A loop proline, flanked in the chain by a cysteine, marks this site on an acyl-CoA hydrolase from Bacillales. The site also includes strand valines, a threonine-bearing loop and a helix rich in lysine and arginine.

The target sequence, possibly one domain of the enzyme: MHRSVEREEPNPTAHARQAPGAKPCRESRVVKTRLIFPKDTNRHGTLFGGELMRDIDDVAAIAAMRHSRRQVVTASIDSIDFLRPIAQNDAITLEAFVTWTGTTSMEVFVKVIAEDMLSGEREVAATAFATFVALDDAMCPAPVPPVYPETEEERLLYDGAPERVAERKRRKEKSRAFARLFEIGRRDG

The starting design, an 88-residue minibinder: SEIERLIRQIQESNDAPYQARLVERLIPEMRRFAEEHDDEDLELATDVAKSHFRRLRREYAGDPAKLSQAARDIASALGILYAIPLAQ

In silico complex, binder last:
Amino acid sequence: MHRSVEREEPNPTAHARQAPGAKPCRESRVVKTRLIFPKDTNRHGTLFGGELMRDIDDVAAIAAMRHSRRQVVTASIDSIDFLRPIAQNDAITLEAFVTWTGTTSMEVFVKVIAEDMLSGEREVAATAFATFVALDDAMCPAPVPPVYPETEEERLLYDGAPERVAERKRRKEKSRAFARLFEIGRRDG
Amino acid sequence: SEIERLIRQIQESNDAPYQARLVERLIPEMRRFAEEHDDEDLELATDVAKSHFRRLRREYAGDPAKLSQAARDIASALGILYAIPLAQ
């Protein structure tokens, strides 16, 4: 069927899908599964937060690269919610995809699913959002294609992005104000 | 605008130290513009460009041709972003 300029644009999701060069969230999807070994855990037998953050950044970067087909740089890890401890002998599966785009930036959602390998019980152990900037061949910021959601999960994440952007901005403003206090406190007072 | 003027001066010159000083002026102007228009995306891109150019200035200190091209690349990238409509 040939589309025409007279076609209606009923809602934001439908509008995003029709943007030139737009890509679905699924095109960026990354899945990684690994076991948790004792060397990865603290004294309590739970996965080090730093190890988990590295796993999250790795899969999120791949998602951003798949979406943009460009090199990327991590601009921020915007939030991580630890919902339960991840124990040695668990397996974790990290699932990531791009949920929203600015002009050069991409927001990636990461879901970390822990599986108890003895019982087979699975649950979401962590979620995260991270922001990446795409780079051109000269390693300068470059535009990215728009993203559009297809599933209910993707749509909820896509629709929620404006609020997350606003929260990120407020957090940065508070952090700058707080940093100015540290600069004052660095003097021999 | 001062941003458009700085971009033009960078593109029209072959004097790498001059171009580098102009990039160092362009970046704060772009950041101020982004902040004044509440454009966090442009602010972020400008900070990335700043970090990148700082690295290249060190790397290409002995290579004026590469430094000049790096300055032009930064100006071109920021110019493209500056021309994209604000107020999403």
């Amino acid at each position: 069927m040939h589309r025409s300029v007279e076609r209606e644009e009923p809602n934001p999701t439908a509008h995003a899908r029709q943007a030139p060069g737009a890509k679905p969230c699924r095109e960026s999807r990354v899945v990684k599964t690994r076991l948790i070994f004792p060397k990865d855990t603290n004294r309590h037998g739970t996965l080090f937060g730093g190890e988990l953050m590295r796993d999250i950044d790795d899969v999120a970067a791949i998602a951003a690269m798949r979406h943009s087909r460009r090199q990327v740089v991590t601009a921020s890890i915007d939030s991580i919610d630890f919902l339960r401890p991840i124990a040695q002998n668990d397996a974790i599966t990290l699932e990531a995809f791009v949920t929203w785009t600015g002009t050069t930036s991409m927001e990636v959602f990461v879901k970390v699913i822990a599986e108890d390998m003895l019982s087979g019980e699975r649950e979401v152990a962590a979620t995260a959002f991270a922001t990446f900037v795409a780079l051109d061949d000269a390693m300068c910021p470059a535009p990215v294609p728009p993203v559009y959601p297809e599933t209910e999960e993707e749509r909820l994440l896509y629709d929620g992005a404006p609020e997350r952007v606003a929260e990120r901005k407020r957090r940065k403003e508070k952090s700058r104000a707080f940093a100015r206090l540290f600069e004052i406190g660095r003097r021999d007072g | 605008s001062e941003i458009e003027r700085l971009i033009r001066q960078i593109q029209e010159s072959n004097d790498a130290p001059y171009q580098a000083r102009l990039v160092e002026r362009l970046i704060p102007e772009m950041r101020r513009f982004a902040e004044e228009h509440d454009d966090e995306d442009l602010e972020l891109a400008t900070d990335v460009a700043k970090s990148h150019f700082r690295r290249l200035r060190r790397e290409y200190a002995g290579d004026p041709a590469k430094l000049s091209q790096a300055a032009r690349d930064i100006a071109s990238a920021l110019g493209i972003l500056y021309a994209i409509p604000l107020a999403q």

All structures and outcomes here are computed predictions, untested by experiment.

At the start, the binder's third helix lays A45, V48 and A49 against that proline, target P141. On the same helix, D41 hydrogen-bonds to target T103, T104 and S105, H52 bonds to the backbone of target A138 and M139, and glutamates meet the basic helix. Every substitution below is made in the binder, on the current lead, meaning the best design so far.

Is the I74→Y variant worth pursuing for binding?

Prediction: No, it binds far worse. On the fourth helix, I74 rests against target C140. Tyrosine keeps that contact and adds packing and a backbone hydrogen bond with target M139, but binder H52 loses its bonds to that loop. The larger ring may be competing with H52.

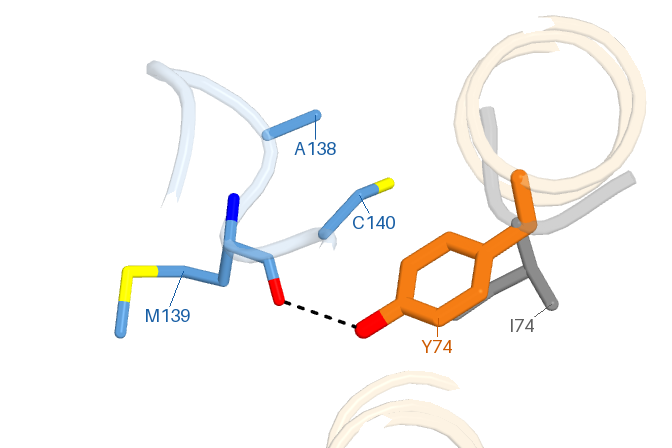
I74→Y beside target A138, M139 and C140, with the old side chain gray, the new one orange and target residues blue. Throughout, dashed lines are the polar contacts of just the one model drawn; the text counts only contacts that most of the models share.

Would D41→Y + L44→M + H52→F bind any differently from the current lead?

Prediction: Yes, far more weakly. These third-helix substitutions replace the hydrogen-bonding D41 and H52, along with L44, which touches target A75 and V133. The variant finds no reliable placement. Losing polar anchors is a plausible cause, but no single substitution can be blamed.

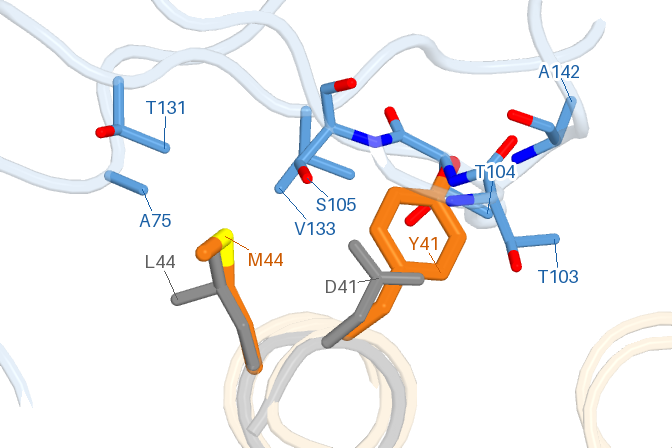
D41→Y + L44→M laid onto the earlier pose, near target A75, T103, T104, S105 and V133.

Could V23→A weaken the interaction?

Prediction: Unlikely; it should strengthen it, and the variant becomes the current lead. Neither side chain at this second-helix position makes lasting contact with the target, though binder A45 now touches target T104. The helices may settle differently, but the contacts do not clearly explain the gain.

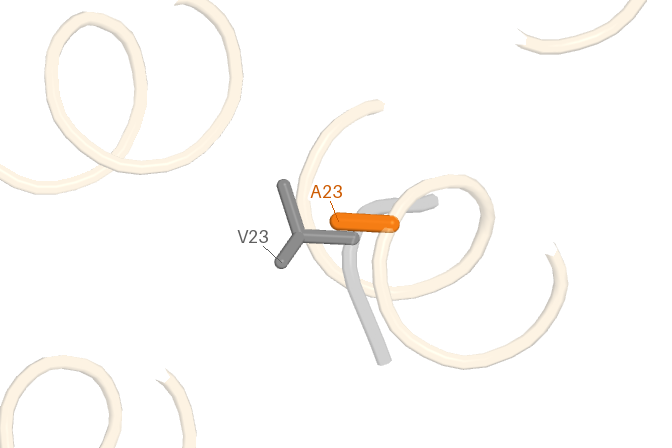
V23→A, with no target residue close enough to draw.

How does E40→F affect affinity?

Prediction: Affinity increases, and F40 is carried forward. In the current lead, E40 on the third helix touches target V165 and forms a salt bridge with K169. Phenylalanine instead lies against target R168, K169 and K172, while binder L44 leaves target A75 and V133. Lysine and arginine have long hydrocarbon stems beneath their charges, which probably offer a ring a good surface.

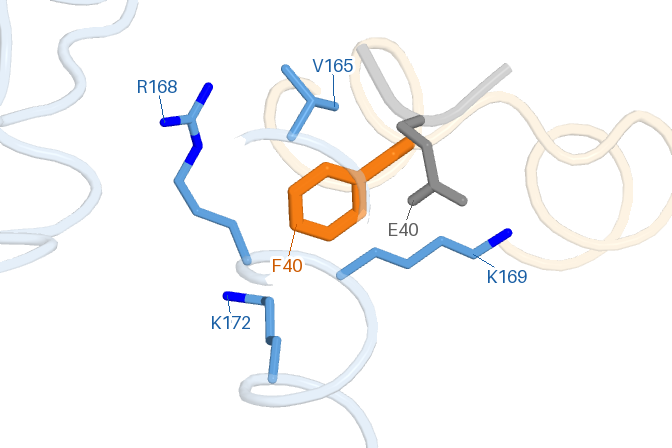
E40→F among target V165, R168, K169 and K172.

Does P85→K give a binder at least as good as the current lead?

Prediction: No, it falls far short. P85, on the fourth helix, has no persistent target contact. Lysine puts a positive charge near target R176, and the binder adopts a different pose. Repulsion could be responsible, as could a change in helix shape without the proline.

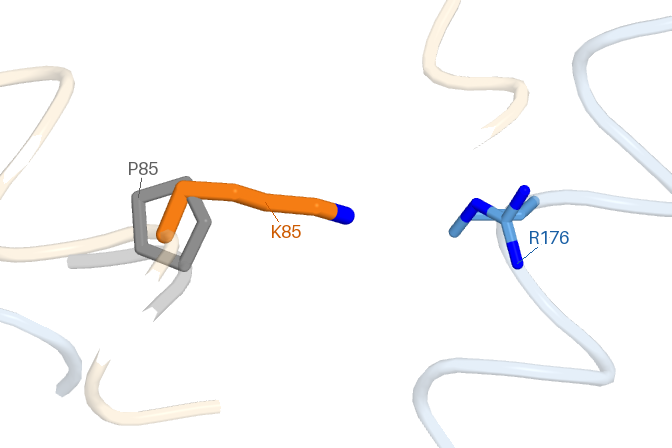
P85→K near target R176, with the old binder laid onto the new pose.

Is D38→W + D47→E + H52→Y worth pursuing?

Prediction: No, it binds far worse. In the current lead, loop residue D38 pairs with target K169 and third-helix D47 with target K172, while H52 bonds to the target's A138 backbone and leans on its M139. No dependable bound arrangement emerges for the variant, and the effects of the lost charge and added bulk cannot be separated.

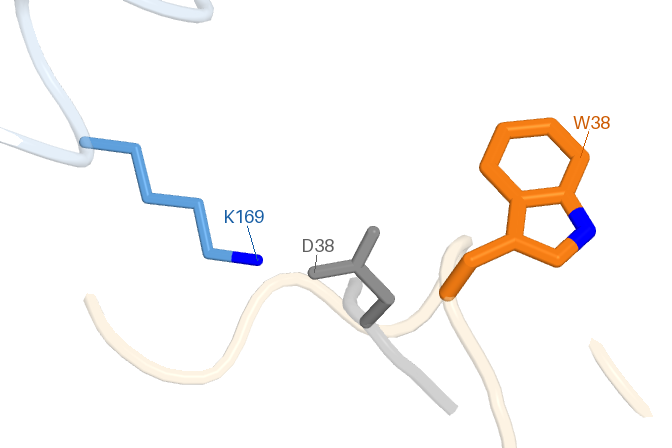
D38→W near target K169, with the variant laid onto the earlier pose.

Would H52→I alone change how the binder holds the target?

Prediction: Yes, it holds far more weakly. Isoleucine touches target L135 and M139, but its side chain cannot hydrogen-bond to the backbone of target A138, and the pose shifts. Hydrophobic contact appears to be a poor replacement for that bond.

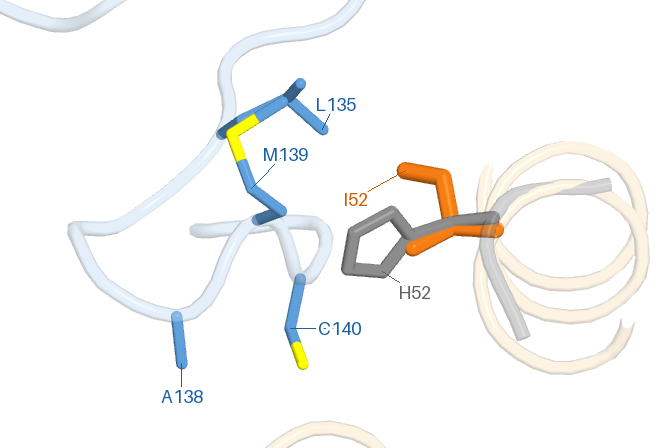
H52→I beside target L135, A138, M139 and C140.

Could H52→E weaken the interaction?

Prediction: Yes, it likely does. Glutamate touches only target L135. Elsewhere, binder D41 gains a hydrogen bond to target T103, and binder L81 leaves target P143. A carboxylate cannot donate a hydrogen bond to a backbone carbonyl, suggesting that position 52 needs a donor and that polarity is not enough.

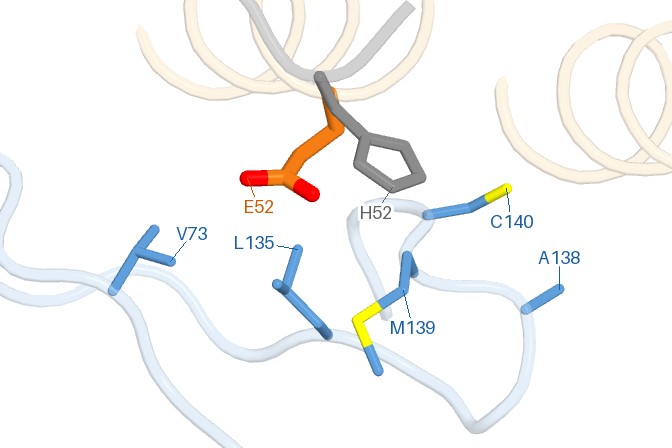
H52→E with target V73, L135, A138, M139 and C140.

What does A45→I do to affinity?

Prediction: Affinity drops sharply. The methyl group of A45 sits against target P141, and with isoleucine the binder has no trustworthy placement. A larger, branched side chain probably does not fit at the middle of the interface.

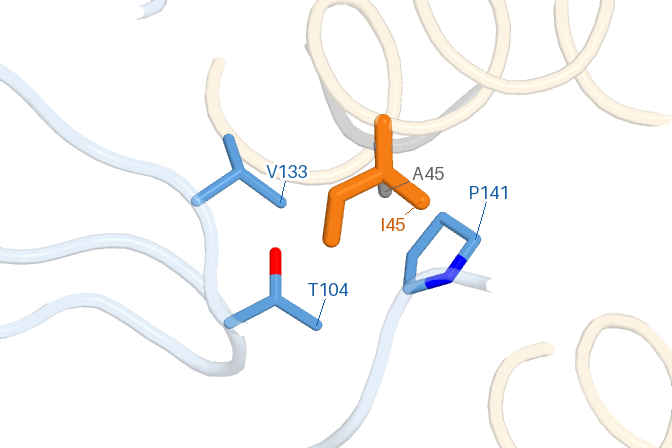
A45→I laid onto the earlier pose, near target T104, V133 and P141.

Does R31→Y + K50→E + H52→R clear the bar set by the current lead?

Prediction: Yes, it surpasses it, and all three substitutions are kept. R52, a donor like histidine, preserves the bond to the target's A138 backbone and the contact with its M139. Y31 removes a second-helix positive charge near target R176, though neither it nor third-helix E50 steadily touches the target. Binder E43 gains a salt bridge with target K172 and binder L81 reaches target P141, while binder A77 leaves target C140. Less repulsion from the basic helix may help, but the credit belongs to the set.

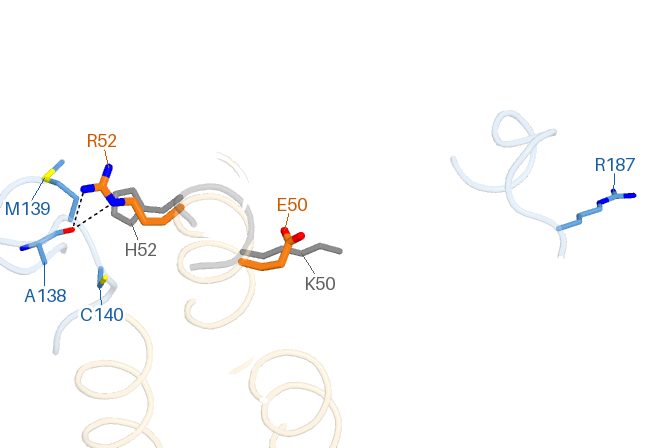
H52→R + K50→E with target A138, M139, C140 and R187.

Is F40→H + A49→V + D73→S worth taking further?

Prediction: No, it binds far worse. H40 touches target V165 and K169, giving up R168 and K172. V49 still meets target P141, while S73 on the fourth helix only grazes target A138, where aspartate was seated, and C140. Binder A77 regains target C140, but binder L44, I74 and L81 lose target K172, C140 and P141 respectively. A smaller ring and crowding at the proline might both contribute.

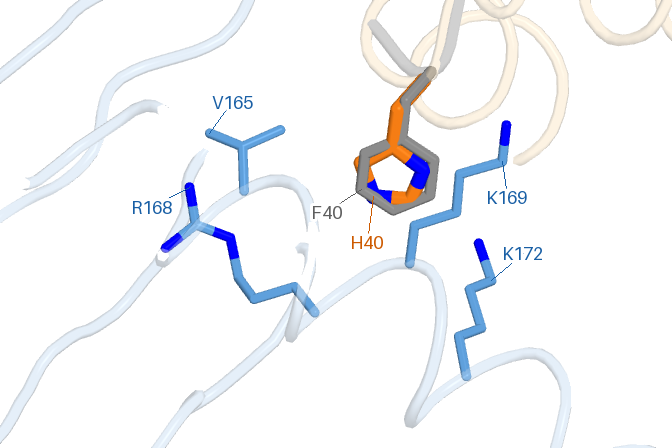
F40→H among target V165, R168, K169 and K172.

Would E43→D bind any differently from the current lead?

Prediction: No, essentially no differently, so E43 stays. On the third helix, glutamate forms salt bridges with target K172 and R176, and the shorter aspartate keeps only the one with R176. The K172 bridge from this position seems dispensable.

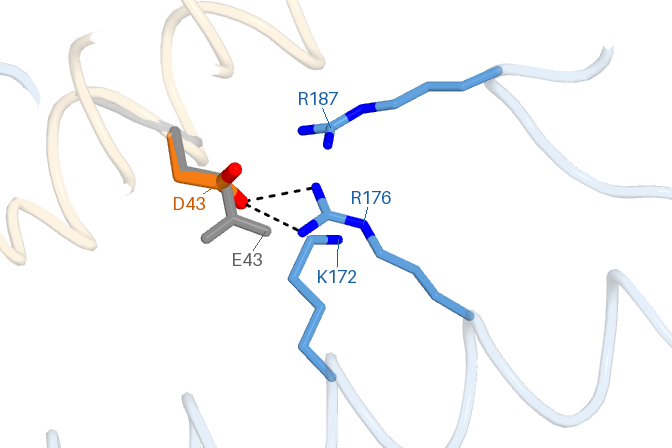
E43→D near target K172, R176 and R187.

Could I74→W weaken the interaction?

Prediction: Yes, it likely weakens it. Tryptophan touches target C140 as isoleucine does. Binder F40, L44 and A77 gain contacts with target V165, A75 and C140 respectively, but binder D73 loses target A138. As with tyrosine, a bulky ring may disturb how neighbors sit on the loop.

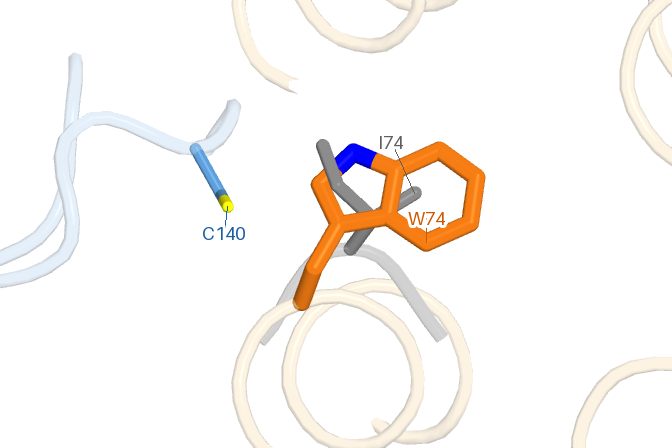
I74→W beside target C140.

How does A45→I affect affinity now that the current lead has changed?

Prediction: Affinity again decreases greatly. This time isoleucine is placed, touching target T104 as well as P141, but binder L44, A49 and D73 come away from target K172, P141 and A138 respectively. The extra bulk seems to prop the surfaces apart.

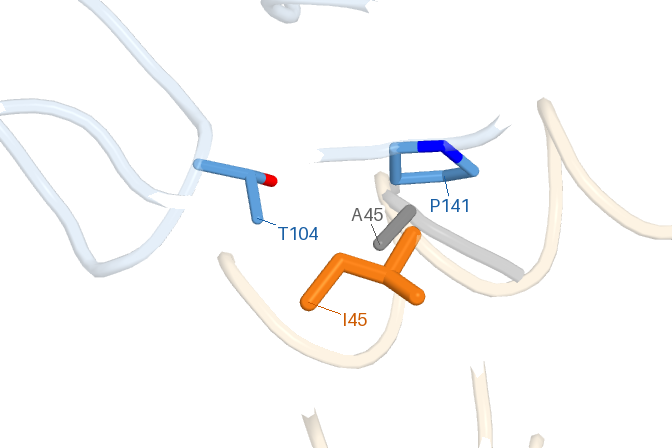
A45→I against target T104 and P141.

Is the F40→D variant at least as good a binder as the current lead?

Prediction: No, it falls short. Aspartate forms a salt bridge with target K169 but gives up the ring's contacts with target R168 and K172. Binder L44 trades target K172 for A75 and V133, binder E43 loses its bridge to K172, and binder D41 loses its bond to the target's S105 backbone. Together with the glutamate result, this suggests that broad packing matters more here than charge pairing.

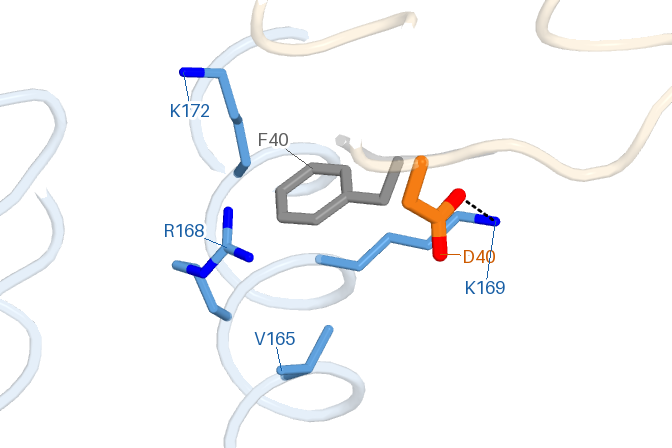
F40→D among target V165, R168, K169 and K172.

The best design overall carries V23→A + R31→Y + E40→F + K50→E + H52→R. It is predicted to bind far better than the start, with a confidently modelled interface.

Its sequence: SEIERLIRQIQESNDAPYQARLAERLIPEMYRFAEEHDDFDLELATDVAESRFRRLRREYAGDPAKLSQAARDIASALGILYAIPLAQ

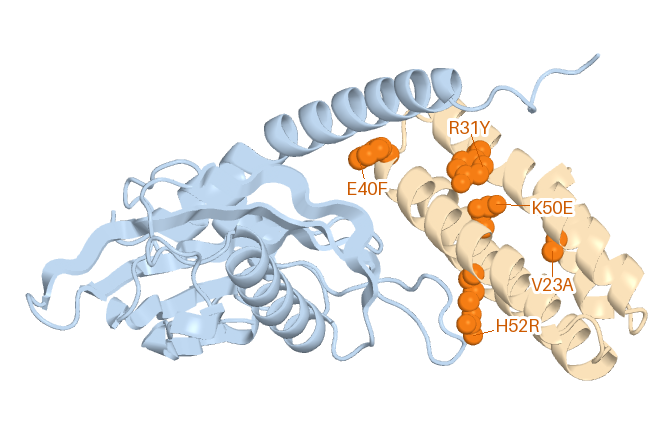
The final complex, with the target pale blue, the binder pale orange and side chains that differ from the start as orange spheres.

The predictions favor a binder helix that lies close against target P141, with alanine at 45, accompanied by V48 and A49. On either side sit hydrogen bonds: binder D41, never varied alone, holds the target's T103 to S105 stretch, and a donor at 52, histidine or arginine, reaches the target's A138 backbone. Facing the basic helix, they favor phenylalanine at binder position 40 amid acids at 38, 43 and 47, with either acid serving at 43. Binder I74 and L81 supply aliphatic packing on the target's proline loop, and alanine is preferred at 23, away from the interface. They disfavor bulk at 45, large rings at 74, acids at 40, isoleucine or glutamate at 52, and lysine at 85 near target R176.